The target is prefoldin subunit 4 from Gamasina mites, part of a chaperone that delivers unfolded proteins to a chaperonin. The site lies on its helices, where charged and amide side chains surround a few hydrophobic ones.

Target sequence: MTQTLSSDEVNITVEDQLQINQFARHNQNLQELEAAIKAKNEEVQKLQDAADELMLGEDEDQIPYKMGDVFIDLPSDEIQGRLDADKEELERQISEYKDQIAQLKARMTELKTTLYGKFGSNINLEA

The binder is a 124-residue nanobody that approaches through its CDR2 and CDR3 loops.

Starting sequence: QVQLVESGGGLVQAGDSLRLACAASGITLSDYSVGWFRQAPGKEREYIARIRADVGLTYYADSVKGRYTISRDNAKNTAYLQMNSLKPEDTANYYCAAGKNRFSSLRAESYDYWGQGTQVTVSS

Backbone model:
Amino acid sequence: MTQTLSSDEVNITVEDQLQINQFARHNQNLQELEAAIKAKNEEVQKLQDAADELMLGEDEDQIPYKMGDVFIDLPSDEIQGRLDADKEELERQISEYKDQIAQLKARMTELKTTLYGKFGSNINLEA
Amino acid sequence: QVQLVESGGGLVQAGDSLRLACAASGITLSDYSVGWFRQAPGKEREYIARIRADVGLTYYADSVKGRYTISRDNAKNTAYLQMNSLKPEDTANYYCAAGKNRFSSLRAESYDYWGQGTQVTVSS
Repeated sequence: MTQTLSSDEVNITVEDQLQINQFARHNQNLQELEAAIKAKNEEVQKLQDAADELMLGEDEDQIPYKMGDVFIDLPSDEIQGRLDADKEELERQISEYKDQIAQLKARMTELKTTLYGKFGSNINLEA
Repeated sequence: QVQLVESGGGLVQAGDSLRLACAASGITLSDYSVGWFRQAPGKEREYIARIRADVGLTYYADSVKGRYTISRDNAKNTAYLQMNSLKPEDTANYYCAAGKNRFSSLRAESYDYWGQGTQVTVSS
């Protein structure tokens, strides 16, 4: 997505151009963070599905569990603990990414106010 | 070749302020996330603050939030940690670290380069 100015009759300082570039950079980061959160939520769902399958299966002494490039047989309750820990870590990362999104949105709102106030309809900051 | 050098540590009294600097050479620091860590004697290393590469988004651990401020001066290739309202429990060796993670990880393993540390001692 590109942030653009109407040309020809608008004076643009170096500072103005830096602010426009900064808005575009924040918007790109926002989109990337949203995509990363979506991917992590999908991963959380896969872990939940695996945990649900484990609960529905018969109790087994040993169940294959992937560790890196190899499988290791583990008790069902130990695998459940590992799935829970992985899910908690993903949720922690999602929470930190949401904090970054909030910071970006605040900065973008401030830039919108400044740039629309200066240029009015001569600038388009909407994607 | 890549070097991070912390400075600004010292002995101060509770309630004082101190500013740590992390001067980088061999890398352009704005391309890296910069984290500050601390380690008190006998304790595990604690991740306390980060400024993200490029856009400079910040994170603070609860133990220091509201008292510490991380910043970066790209012209000097230096990151800073402003520490206000220091407490005796802030006594530790402070390390800066730089890493190229796409999105911040709050873990030491995400950092490629480390400084040697600077000691901060806060007396009561």

Numbering is sequential along each chain, with no antibody scheme applied. All structures and changes in binding are computational predictions, unconfirmed by measurement. Each candidate is made by editing the incumbent, the best binder so far.

The first candidate is D54N/L57M/S104T. Binder Asp54 forms a salt bridge with target Arg25, Leu57 rests against target Gln100, Gln103 and Leu104, and Ser104 grazes the surface. Bearing these edits, the binder is predicted to bind less strongly. No reliable pose emerges, though neutralizing Asp54 could weaken its hold on target Arg25.

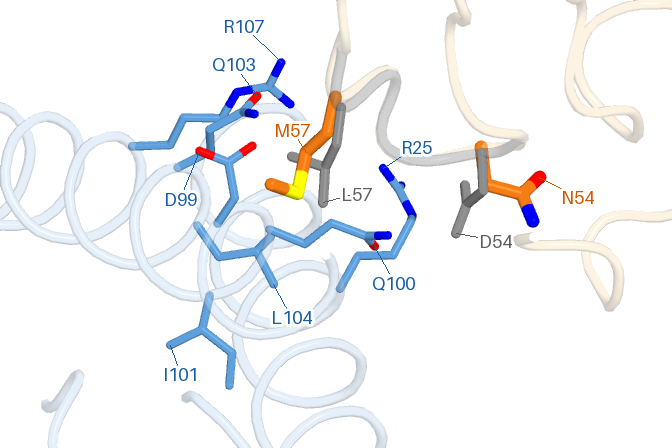
L57M and D54N, overlaid on the earlier pose near target Arg25, Gln100 and Leu104, with old side chains gray, new ones orange and target residues blue. These views use one predicted model apiece and draw its polar contacts as dashes; a bond that most other predictions lack is treated as absent in the text.

R52N shortens a CDR2 arginine that hydrogen-bonds to target Asn29 and Gln100. Following this edit, the target is expected to be bound better, and R52N is kept. Asn52 retains the Gln100 bond, while binder Asp54 and Phe103 gain contacts with target Asn29, although binder Arg50 loses its salt bridge to target Glu96. The compact amide may let its neighbors settle closer.

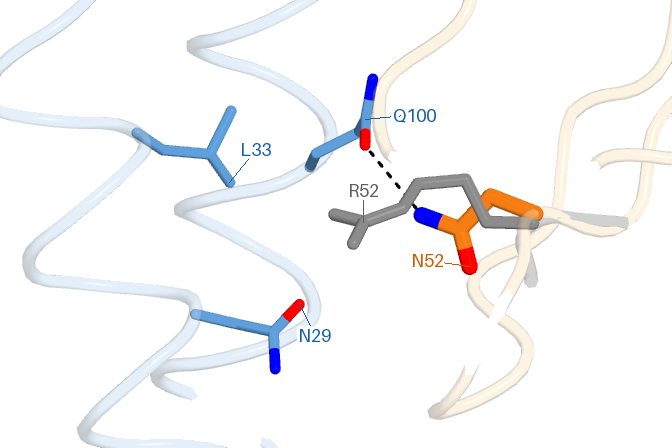
R52N beside target Asn29, Leu33 and Gln100.

V55E/G56N alters two residues whose backbones bond to target Arg107; the valine also lies against target His26 and Asn29. The pair makes modelled binding weaker. Glu55 hydrogen-bonds to that histidine and asparagine, but Asn56 loses its backbone bond. The new polar contacts may not repay the cost of stripping water from a carboxylate.

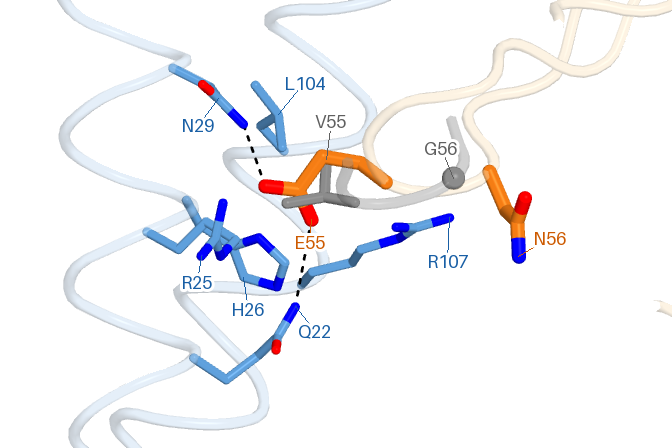
V55E/G56N near target Arg25, His26, Asn29 and Arg107.

G56D/R102K/S105T replaces the same glycine, an arginine paired with target Glu32, and a serine that brushes target Glu96. Its computed affinity comes out about even with the incumbent's, and the incumbent stays. Lys102 preserves the salt bridge and Thr105 meets target Gln93 and Tyr97. Asp56 keeps its backbone bond to target Arg107, but binder Val55 loses its own, so gains and losses may cancel.

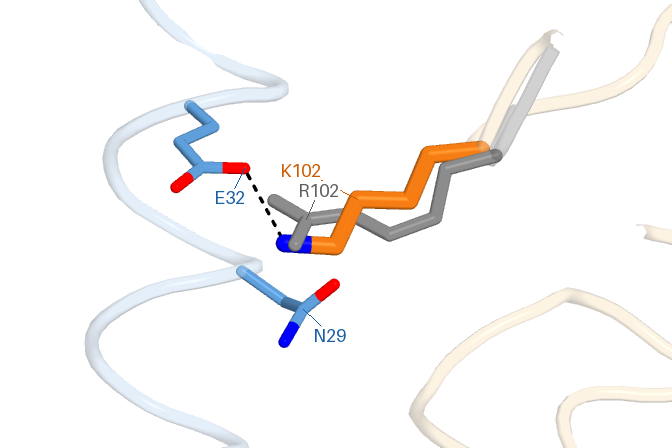
R102K with target Asn29 and Glu32.

V55G/R102A/L106F changes the valine against target His26 and Asn29, the arginine paired with target Glu32, and a leucine touching target Glu96. Introduced into the incumbent, it produces a large predicted loss in binding. The binder cannot be placed with confidence. Lost packing, a lost charge pair and added bulk are all plausible causes.

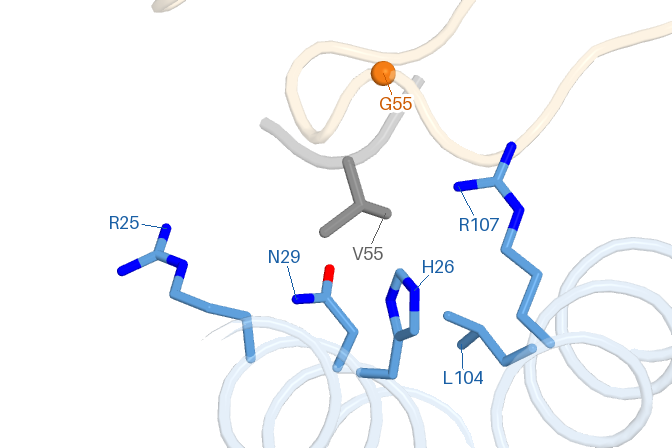
V55G, overlaid on the earlier pose near target Arg25, His26 and Asn29.

D54S/L57R/F103N edits the aspartate bonded to target Arg25 and Asn29, the leucine beside target Leu104, and a phenylalanine nestled among target Asn29, Glu32, Leu33, Tyr97 and Gln100. It is predicted to give a far looser binder, with no dependable pose. Two hydrophobic contacts turn polar and a charge pair disappears, any of which could matter.

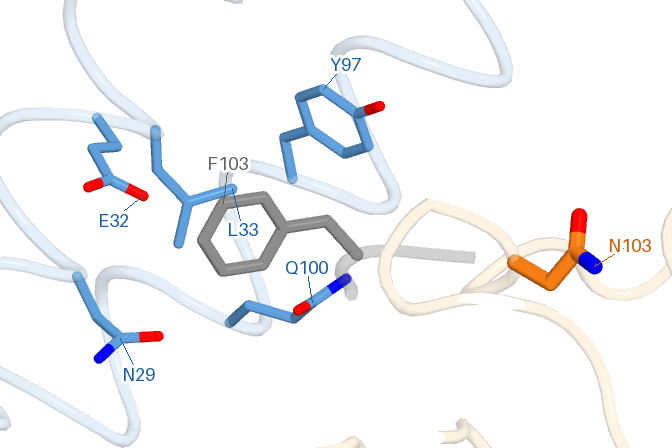
F103N, overlaid on the earlier pose near target Leu33 and Tyr97.

G56W/F103V enlarges the glycine bonded to target Arg107 and shrinks the phenylalanine against target Leu33 and Tyr97. With these edits, the binder is expected to bind far less strongly, and its placement is uncertain. Valine may be too short to replace the ring, or tryptophan too bulky for the loop.

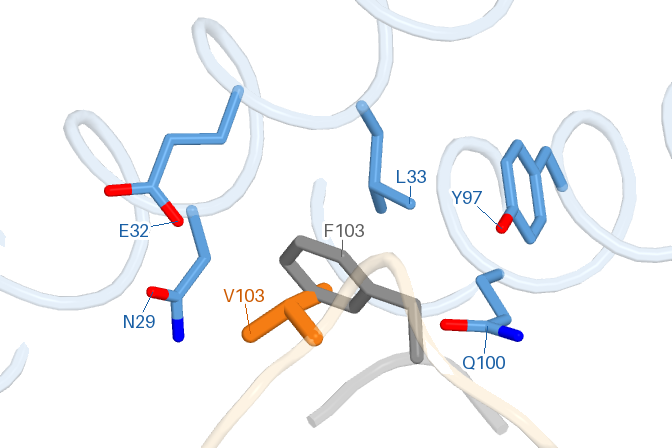
F103V among target Asn29, Glu32, Leu33, Tyr97 and Gln100.

R102K/S105T/S110D revisits the arginine at target Glu32 and the serine near target Glu96, and also changes Ser110, which has no steady partner. The target is predicted to be bound better, and all three edits carry forward. Lys102 keeps the salt bridge and bonds to target Asn29. Thr105 lies against target Gln93 and Tyr97 with a backbone bond to target Arg92, and the binder's Ser104 backbone reaches target Gln100. These contacts probably help, but Asp110 makes no lasting contact, so why this combination outperforms G56D/R102K/S105T is unclear.

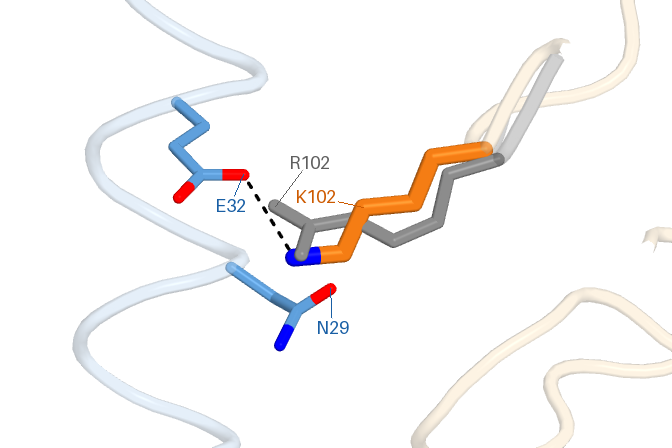
R102K facing target Asn29 and Glu32.

S104Q/L106G changes a serine whose backbone bonds to target Gln100 and a leucine resting on target Glu96. The pair makes computed binding stronger and joins the incumbent. Gln104 keeps the backbone bond. Target Glu96 now has hydrogen bonds with the binder's Gly106 backbone and framework Tyr47, plus a restored salt bridge with binder Arg50. Removing the leucine may make room for this polar network, though neither edit is tested alone.

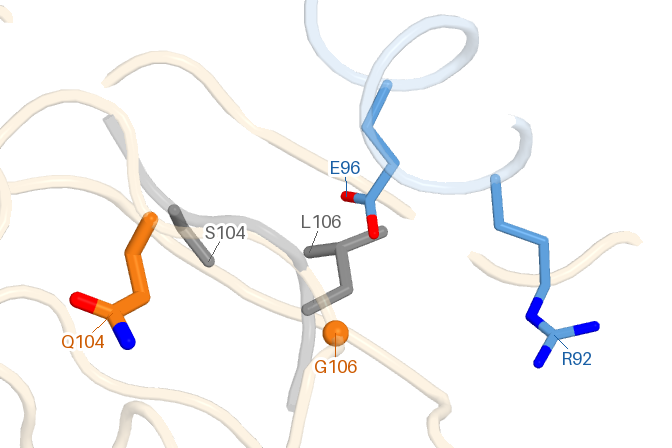
S104Q/L106G near target Arg92 and Glu96.

V55Y/Q104H replaces the valine now against target Arg25 and His26 and the glutamine backbone-bonded to target Gln100. Set against the incumbent, its predicted affinity comes out far behind. Both positions keep their backbone bonds, and Tyr55 also reaches target Gln22, while binder Tyr47 loses its packing against target Glu96. These modest shifts do not explain so large a decline.

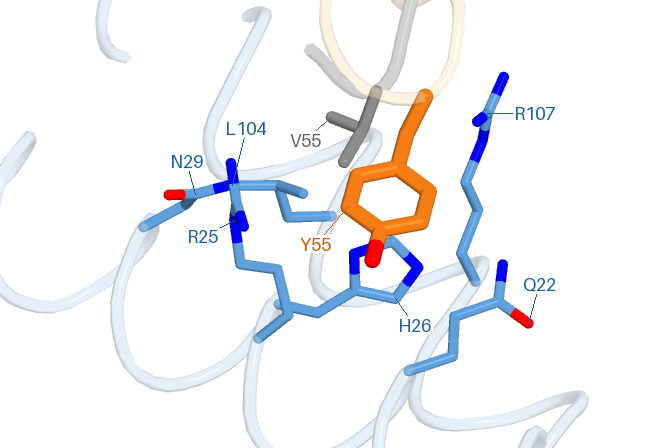
V55Y beside target Gln22, Arg25 and His26.

Y59I/T105I/R107H alters a tyrosine skimming target Glu96, the threonine against target Gln93, Glu96 and Tyr97, and the binder's own Arg107, which lies along target Glu89 and Gln93. In the incumbent, it produces a large loss in modelled binding and leaves no trustworthy pose. This acidic, polar stretch may prefer a hydroxyl and a positive charge to their replacements.

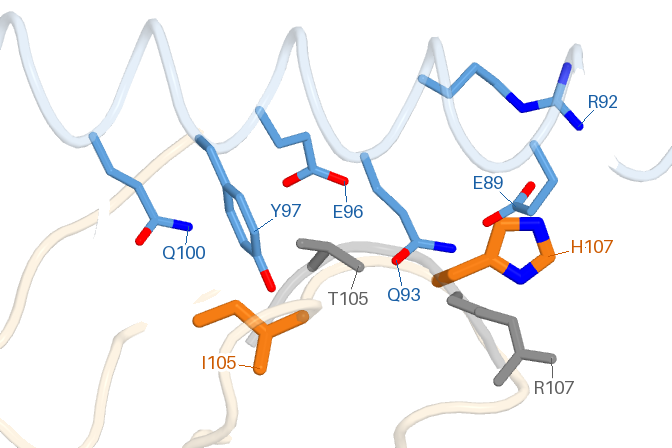
T105I and R107H, overlaid on the earlier pose near target Glu89, Gln93, Glu96 and Tyr97.

G56D/K100G changes a glycine now only grazing target Arg107 and a lysine with no persistent contact. The binder is predicted to be neither appreciably tighter nor looser, so the incumbent stands. Asp56 makes a backbone bond to target Arg107 and binder Tyr59 settles against target Glu96, apparently with little net benefit.

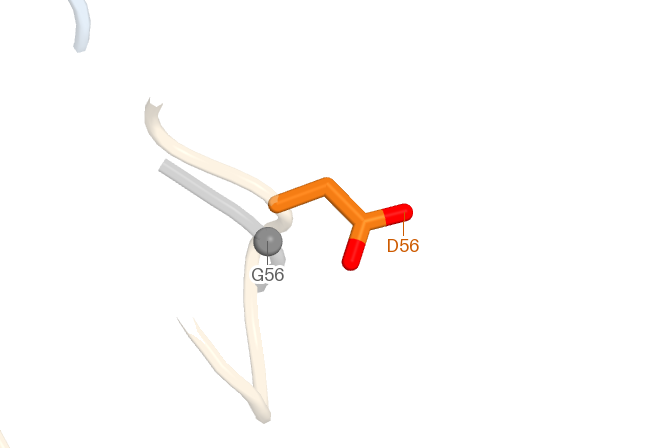
G56D, with no target residue near enough to be drawn.

T58Y/T105K replaces two threonines, one backbone-bonded to target Gln103, the other against target Gln93, Glu96 and Tyr97. Bearing both edits, the binder is computed to bind far less strongly. No convincing pose is found; either larger side chain might crowd the interface.

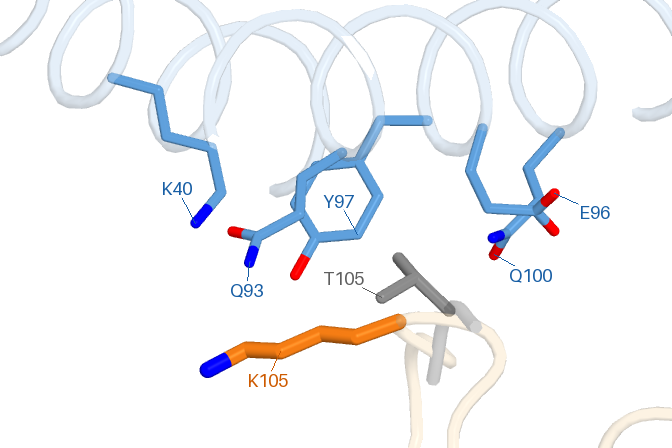
T105K near target Lys40, Gln93, Glu96 and Tyr97.

R50S/G56D edits the arginine paired with target Glu96 and the glycine near target Arg107. Following these edits, the target is expected to be bound far worse. Asp56 gains its backbone bond, but Ser50 has no steady partner, binder Tyr47 releases target Glu96, and binder Asn52 loses its bond to target Gln100. Since G56D appears in two roughly neutral candidates, losing the arginine is the likelier cause.

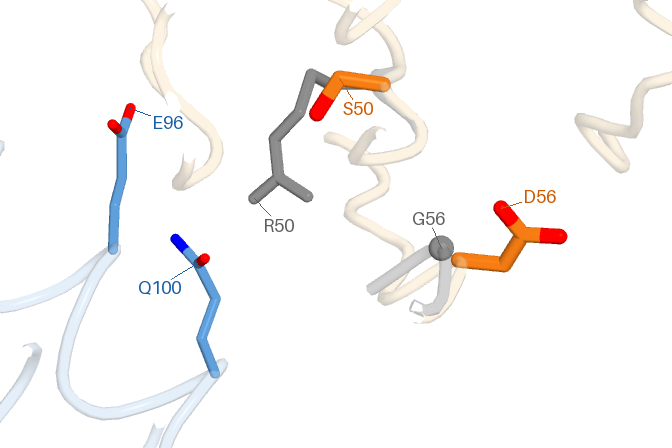
R50S/G56D with target Glu96 and Gln100.

L57H/T58L changes the leucine against target Gln100, Gln103 and Leu104 and the threonine backbone-bonded to target Gln103. The pair makes predicted binding weaker. Leu58 keeps the backbone bond. His57 hydrogen-bonds to target Gln103 but leaves target Leu104, and binder Asn52 loses its bond to target Gln100. A polar bond seems a poor exchange for hydrophobic packing here.

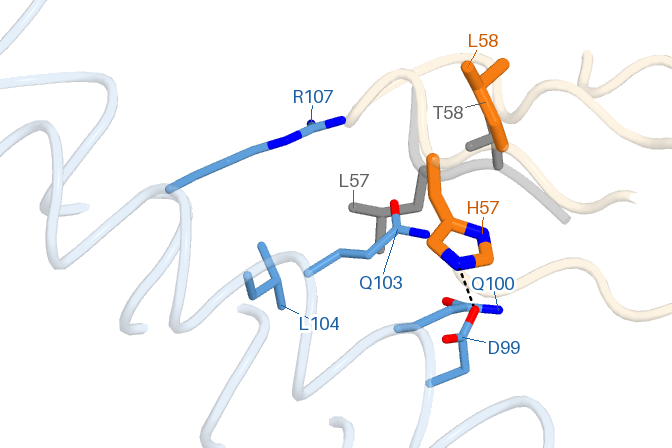
L57H/T58L beside target Gln100, Gln103 and Leu104.

The best design overall carries R52N/R102K/S104Q/S105T/L106G/S110D. It is predicted to bind far better than the starting nanobody, with moderate confidence in the modelled interface.

Final sequence: QVQLVESGGGLVQAGDSLRLACAASGITLSDYSVGWFRQAPGKEREYIARINADVGLTYYADSVKGRYTISRDNAKNTAYLQMNSLKPEDTANYYCAAGKNKFQTGRAEDYDYWGQGTQVTVSS

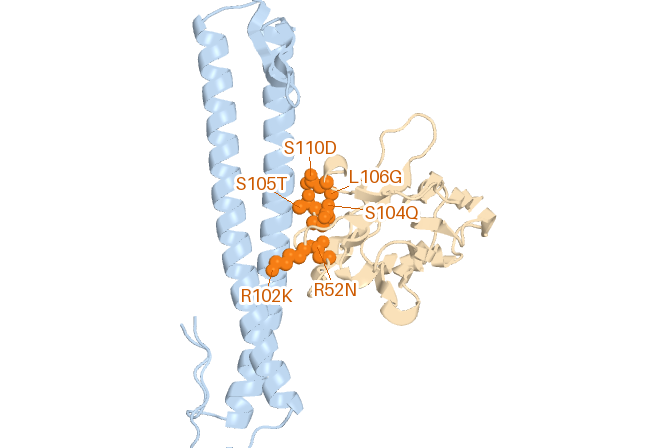
The final complex, with the target pale blue, the binder pale orange and side chains that differ from the start as orange spheres.

The predictions favor a binder that matches this target's charges: Asp54 for target Arg25, Lys102 for target Glu32, and Arg50, supported by Tyr47 and the Gly106 backbone, for target Glu96. They also favor well-fitted hydrophobic side chains: compact Val55 at target His26, Leu57 at target Leu104, and aromatic Phe103 at target Leu33. Small polar residues complete the interface, with Asn52 bonding to target Gln100 and Thr105 resting on target Gln93 and Tyr97.

Only R52N is tested alone, so the other preferences are inferred from combinations. On that evidence, the predictions discourage removing the charge pairs, shrinking binder Phe103, making binder position 57 polar, or adding bulk at binder positions 55, 58 and 105 beyond the valine and threonines found there.